# Side-chain replacements in a minibinder against L-rhamnose mutarotase

The starting design, a 68-residue minibinder, rested its first and third helices against L-rhamnose mutarotase from Bacteroidota.

Target sequence: MPTQRTCLALDLKDNDELIAQYEYFHQPEHIWPEIPRGIRAGGIVDMQIYRLGTRLFMIVETEEGIDLSTAFEAIGNMPLQAEWAAFMAGFQQRLTEAKPHEHWAEMKPVFMLTECLK

Starting design: RNPLELHDEINNIVKAAPEMTPEERAEARAELEEILAELNEMEPDDEVVKLMIKFGKANLNYVLEELQ

Computed backbone of the complex, before any changes:
């Protein structure tokens, strides 16, 4: 199946212990098992989060044509997702660029190699 | 035990739950109740530890209902 990637940004609060705990809880052996289960059940093919300093970058892969904000809303209604979001908010800092309905701010594509080679 | 170890123990129970016998589920519920008592008795000053306790309880209470 063709897939699409969406890239999103979010900050962490500038505190070394909070950053370390954020990363700890995203390790496979420490994340709440319901979290990856709900993400997959909501239609996410894959999700990766990277950190540089206080900056987070997330790549979300879905099947083409999936409306990501609809998928995130559906995920948010699944078991423990709202609780996890509230928990993670203790470590996170919203970007001023985030729209009112966003927590993770969706990034605008600037360059797509394959589109340039078509 | 510290809050991180309690979180990990809850996670281990959740991962094992689909294959539990009724006797194992009863043991798991008893263990979760002990963990809840530990979390309730903690008196943290640290905001990070307060966060871990608050949401450890949220996770734990959901799991207790699932094991009923």
């Amino acid at each position: 199946m063709p897939t699409q990637r969406t890239c999103l940004a979010l900050d962490l609060k500038d505190n070394d212990e909070l950053i370390a705990q954020y990363e700890y809880f995203h390790q496979p052996e420490h994340i709440w098992p319901e979290i990856p289960r709900g993400i997959r059940a909501g239609g996410i093919v894959d999700m990766q989060i990277y950190r540089l300093g206080t900056r987070l970058f997330m790549i979300v892969e879905t099947e083409e044509g999936i409306d990501l904000s609809t998928a995130f809303e559906a995920i948010g209604n699944m078991p423990l997702q709202a609780e996890w979001a509230a928990f993670m908010a203790g470590f996170q800092q919203r970007l001023t660029e985030a729209k009112p309905h966003e927590h993770w701010a969706e990034m605008k594509p600037v360059f797509m190699l394959t589109e340039c080679l078509k | 035990r510290n809050p991180l170890e309690l979180h990990d123990e809850i996670n281990n129970i959740v991962k094992a739950a689909p294959e539990m016998t009724p006797e194992e589920r009863a043991e798991a519920r008893a263990e979760l109740e002990e963990i809840l008592a530990e979390l309730n008795e903690m008196e943290p000053d640290d905001e990070v530890v307060k966060l871990m306790i608050k949401f450890g309880k949220a996770n734990l209470n959901y799991v207790l209902e699932e094991l009923q």

Helix 1 ran from target Y24 and F25 to the loop containing target H30, I31 and W32, making both nonpolar contacts and hydrogen bonds. Helix 3 covered a largely hydrophobic surface that included target L18, W32, L80, F87 and F91.

All structures and binding outcomes described here were computed rather than measured. Each mutant was built from, and compared with, the best design up to that point, termed the reference. Replacements always refer to binder residues.

## N59R

Binder N59, in helix 3, lay against target W32. The prediction gave reason to expect neither stronger nor weaker binding with N59R, so the reference was kept. Arginine retained the W32 contact, reached target L80 and formed a salt bridge with target E34. However, binder A58 lost target E83 and binder Y62 lost target E34, which may have offset these gains.

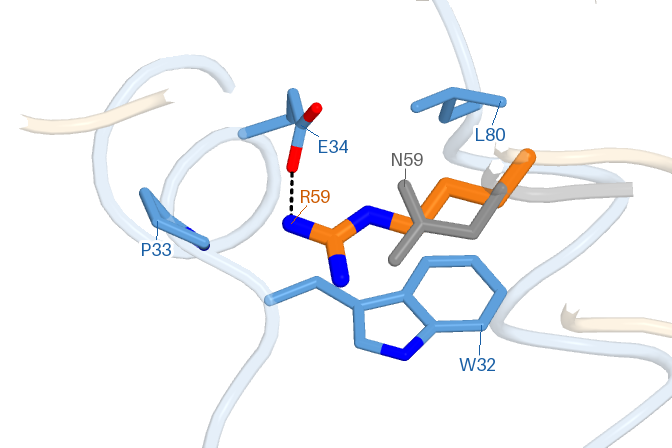
N59R with target W32, P33, E34 and L80; in the close-ups, old side chains are gray, new ones orange and target residues blue. Each close-up shows one of several predicted models, with close polar atoms joined by dashes; the text follows the consensus of the predictions, so the two can differ.

## L51F and F55E

In helix 3, binder L51 touched target F87, G90 and F91, while binder F55 touched target W32, A86 and F87. The predicted outcome of L51F with F55E was a large loss, and no reliable binding arrangement emerged. A carboxylate among aromatic rings would be costly to bury, and phenylalanine might have crowded position 51, but the two effects were not separated.

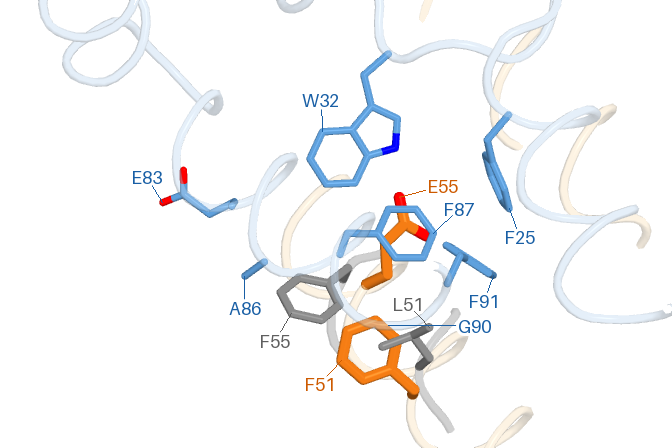
L51F and F55E, overlaid on the reference pose, with target W32, F87, G90 and F91.

## N11F

Binder N11, in helix 1, hydrogen-bonded to the backbone of target H30 and I31 and touched target P33. N11F made for a far worse binder in the prediction, which could not place it with confidence. Phenylalanine is bulkier and has no amide, so it probably neither fitted against the loop nor satisfied its backbone.

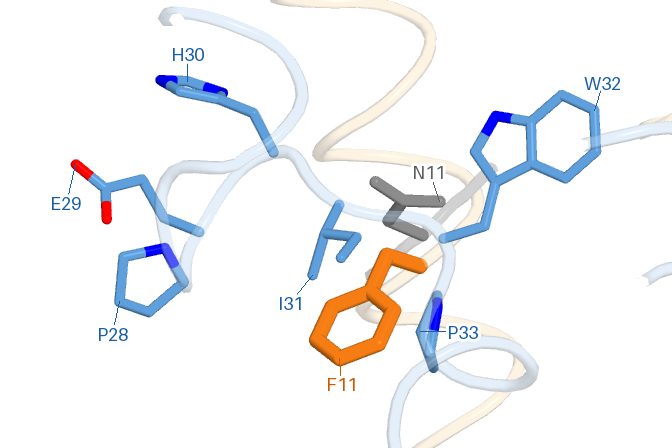
N11F, overlaid on the reference pose, with target H30, I31 and P33.

## D8N and F55I

Binder D8, in helix 1, hydrogen-bonded to target Y24 and H30, and binder F55 lay against target W32, A86 and F87. Computationally, the mutant carrying D8N and F55I bound far less favorably than the reference, with no dependable pose. Altered hydrogen bonding at position 8 or a poorly fitting branched side chain at position 55 could have been responsible.

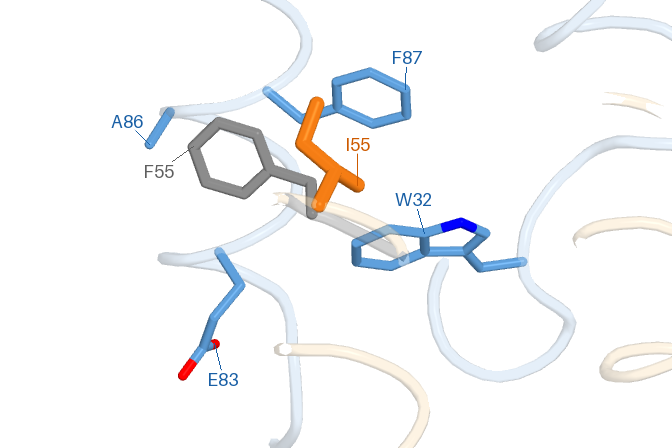
F55I, overlaid on the reference pose, with target W32, E83, A86 and F87.

## L4M

Binder L4, near the start of helix 1, rested on target Y24 and F25. There was reason to expect stronger binding with L4M, and this mutant became the reference. Methionine kept the Y24 contact but lost F25. Its flexible chain may have settled well against the tyrosine ring, although the contacts alone did not account for the gain.

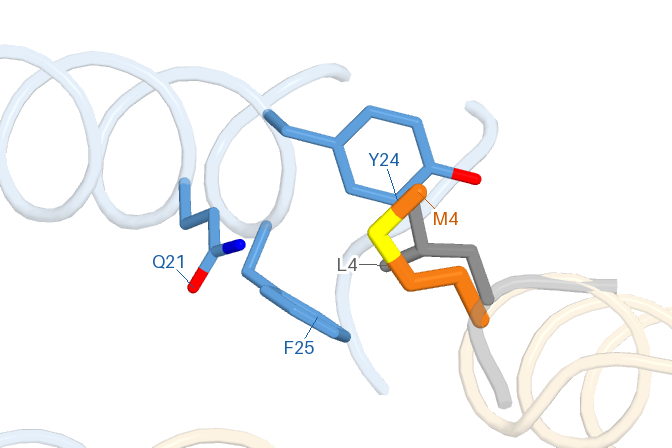
L4M with target Q21, Y24 and F25.

## A17K and F55P

Binder A17, in helix 1, had no consistent contact with the target, whereas binder F55 now touched target W32, E83, A86 and F87. The computed outcome of A17K with F55P was a gain, and both were carried forward.

The new lysine stayed clear of the target, and proline kept only target W32 and F87. Binder L51 also lost target F87, and binder M52 lost target Q21. Proline can stack against aromatic rings but usually strains a helix. The reduced contacts did not explain the gain, and neither replacement could be credited alone.

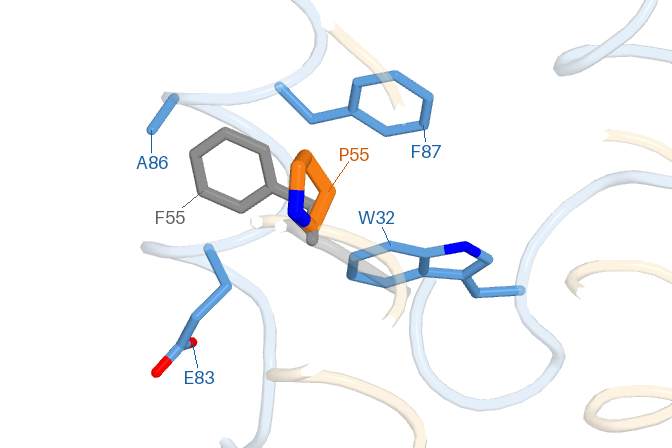
F55P with target W32, E83, A86 and F87.

## D46N

Binder D46, in the loop before helix 3, sat near the like-charged target E17. D46N made for a far worse predicted binder and was discarded. Asparagine had no consistent target contact. Removing a charge repulsion would ordinarily help, so the contacts left this result unexplained.

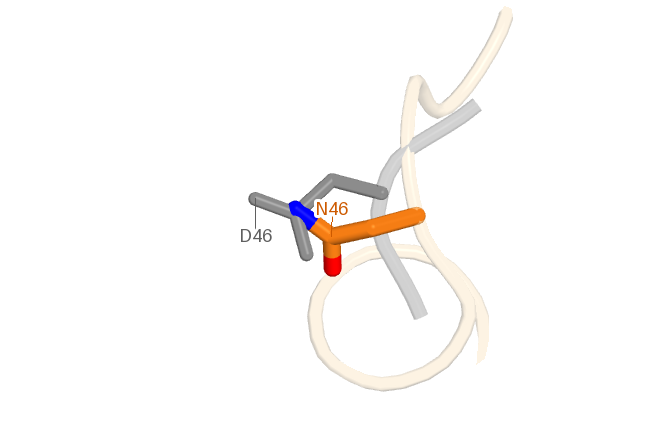
D46N, with the reference binder overlaid on the mutant pose and no target residue near enough to draw.

## N11M and K15E

Binder N11 bonded to the backbone of target H30 and I31, and both it and binder K15 touched target P33. Computationally, the mutant carrying N11M and K15E compared very unfavorably with the reference and found no trustworthy pose. Methionine, like phenylalanine, could not replace the amide's hydrogen bonds. K15E may also have contributed by bringing negative charge toward target E34.

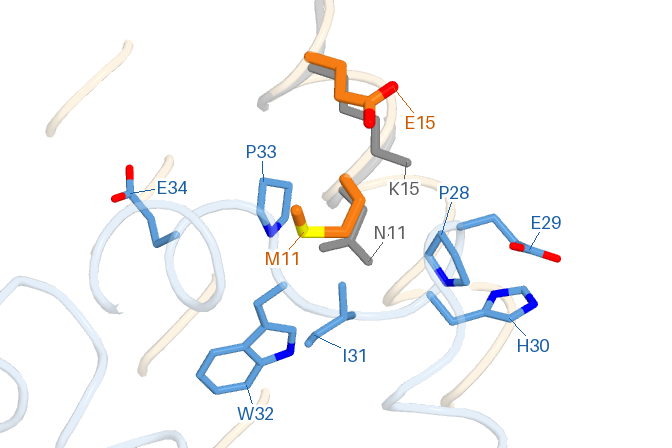
N11M and K15E, overlaid on the reference pose, with target H30, I31, P33 and E34.

## M4L and N59Q

In the reference, binder M4 touched target Q21 and Y24, and binder N59 touched target W32. The model gave reason to expect weaker binding from M4L with N59Q, and the pair was not kept.

Leucine contacted target Y24 and F25, while glutamine hydrogen-bonded to target W32 and E34 and reached target L80. Binder H7 gained a bond to the target H30 backbone but lost target F87, and binder Y62 lost target E34. The added hydrogen bonds apparently did not compensate for the altered packing.

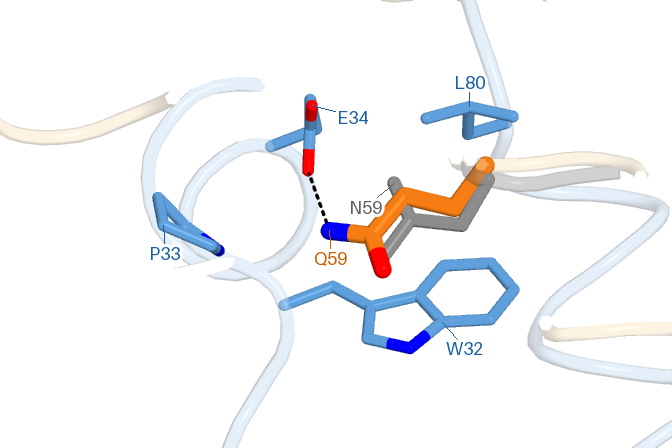
N59Q with target W32, P33, E34 and L80.

## M4L and L60A

Binder M4 again started against target Q21 and Y24, while binder L60, in helix 3, made no lasting target contact. The predicted outcome of M4L with L60A was a gain, making this mutant the reference.

Leucine now spanned target Q21, Y24 and F25, and alanine remained out of contact. Binder V14 gained target E34 and binder M52 regained target Q21, although binder Y62 lost target E34. M4L had now appeared in both a loss and a gain, so its value may depend on its partner. L60A might have acted indirectly on the seating of the helices, but was not tested alone.

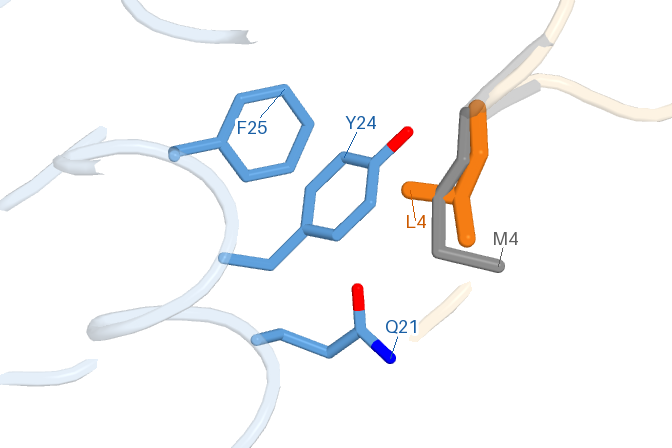
M4L with target Q21, Y24 and F25.

## D8Q and A58S

Binder D8 hydrogen-bonded to target Y24 and H30, and binder A58, in helix 3, touched target E83. D8Q with A58S made for an essentially unchanged binder in the prediction, and the reference stood. Glutamine kept the H30 bond and exchanged Y24 for the backbone of target E29, while serine stayed against E83. Negative charge at position 8 therefore seemed dispensable when other hydrogen bonds were available.

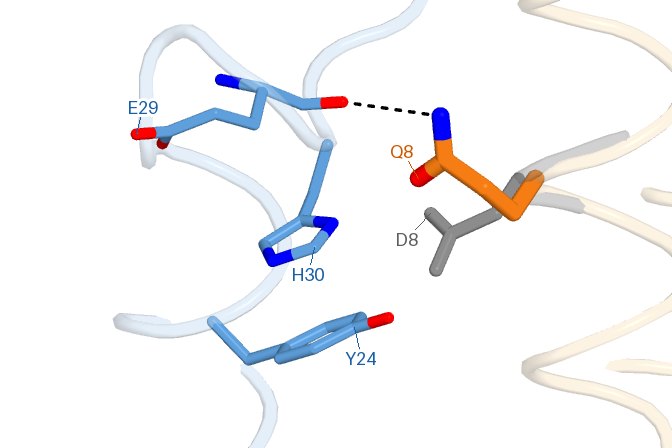
D8Q with target Y24, E29 and H30.

## L51K and N59L

Binder L51 lay against target G90 and F91, and binder N59 against target W32. Computationally, the mutant carrying L51K and N59L bound unfavorably compared with the reference. Lysine touched target L18 and G90 but lost F91 and approached the like-charged target K13. Leucine kept W32, binder N11 gained that same contact, and binder V14 lost target E34. Positive charge in a nonpolar site was a plausible cause, although N59L could not be excluded.

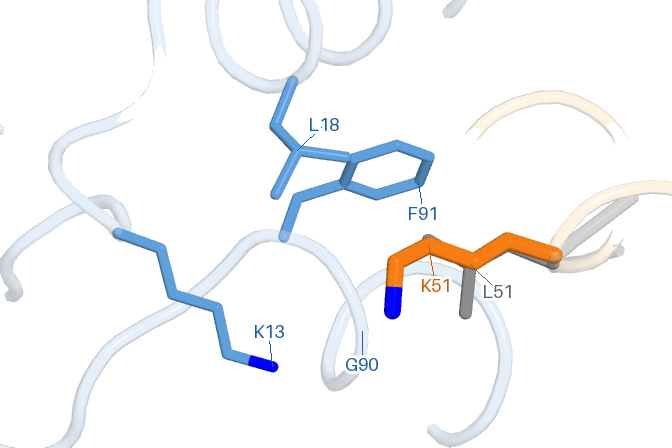
L51K with target K13, L18, G90 and F91.

## D46S

Binder D46 still lay near the negative charge of target E17. There was reason to expect about the same binding with D46S, which was not adopted. Serine made no consistent target contact, and binder M52 lost target Q21. Since serine also removed the charge, neutralization alone was unlikely to explain the earlier D46N loss, though the references differed.

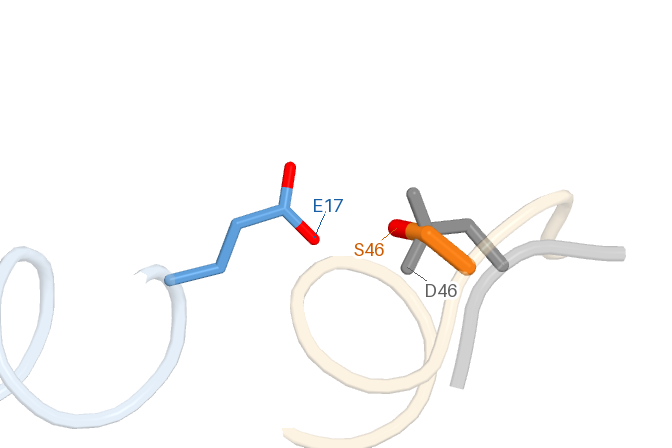
D46S with target E17.

## H7S and Y62S

Binder H7, in helix 1, nestled among target F25, W32 and F87 and hydrogen-bonded to W32. Binder Y62, in helix 3, covered target P79 and L80. The computed outcome of H7S with Y62S was a large loss.

Serine 7 only grazed target F25, H30 and W32, serine 62 kept only L80, and binder L51 lost target F91. Removing both rings probably left these nonpolar surfaces poorly covered, although the share due to each was unknown.

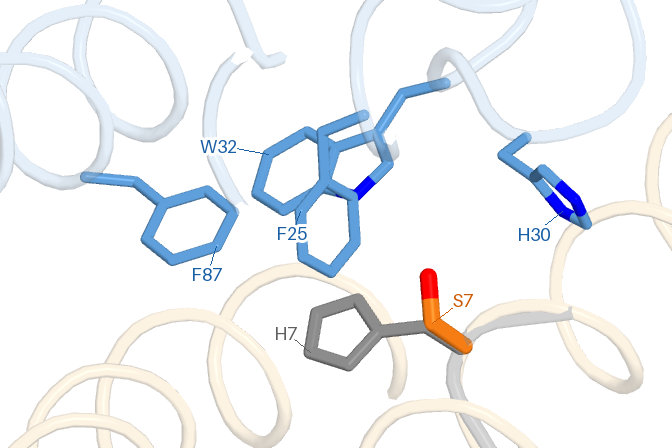
H7S with target F25, H30, W32 and F87.

## Y62H

Binder Y62 rested on the loop residues P79 and L80 of the target. Y62H made for a comparable predicted binder, and the reference was retained. Histidine preserved both contacts, suggesting that a smaller flat ring sufficed and that the tyrosine hydroxyl was not required.

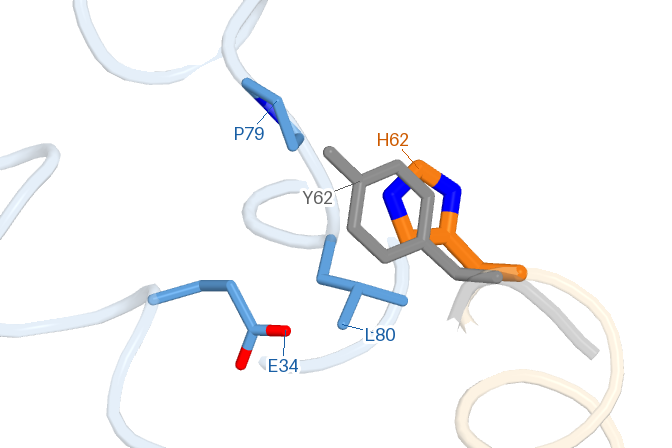
Y62H with target E34, P79 and L80.

## N11D

Binder N11 held its hydrogen bonds to the backbone of target H30 and I31, beside target P33. Computationally, the mutant carrying N11D bound far less favorably than the reference. It adopted a different pose, in which aspartate only brushed target A89. Aspartate resembles asparagine in shape but lacks its donor NH2 group, so hydrogen-bond donation to the loop was probably what mattered.

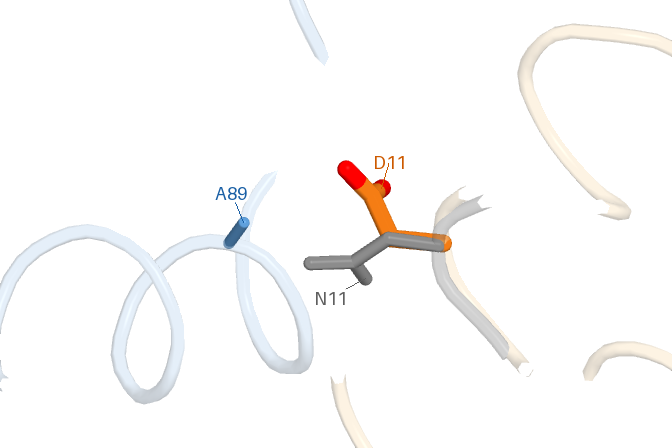
N11D, with the reference binder overlaid on the mutant pose, and target A89.

## The best design and the target's preferences

The best design was the reference established by M4L with L60A. It differed from the start by A17K, F55P and L60A, with position 4 restored to leucine. It was predicted to bind far better than the starting design, through a confidently modelled interface.

Final design: RNPLELHDEINNIVKAKPEMTPEERAEARAELEEILAELNEMEPDDEVVKLMIKPGKANANYVLEELQ

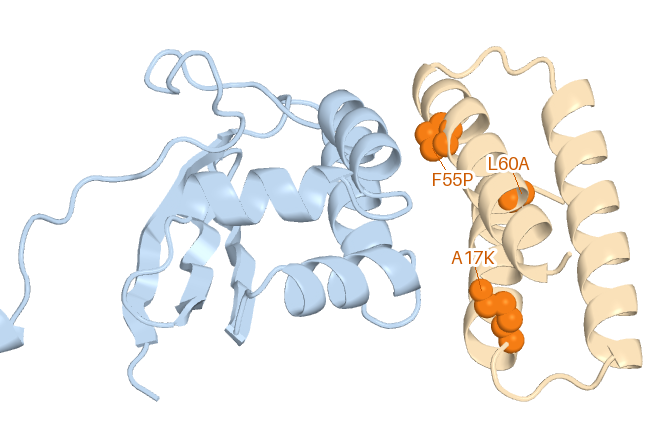
The final complex, with the target pale blue, the binder pale orange and side chains that differ from the start shown as orange spheres.

The predictions most clearly favored asparagine at binder position 11, bonded to the backbone of target H30 and I31. Every mutant that replaced it fared far worse. They also favored nonpolar cover for the target's aromatic residues: leucine or methionine at binder position 4 against target Y24, leucine at 51 against target F91, and proline at 55, introduced with A17K, against target W32 and F87. Binder V48 and M52 extended this surface but were never varied.

Paired replacements supported keeping histidine at binder position 7, among target F25, W32 and F87. Position 8 accepted aspartate or glutamine bonded to target H30, and position 62 accepted tyrosine or histidine over target P79 and L80.

The predictions argued against asparagine at binder position 46 and against shrinking both 7 and 62 to serine. Less directly, they disfavored charge at 51 or 55. Extra polar contacts from position 59 brought no predicted gain, and neither did removing the like charge near target E17.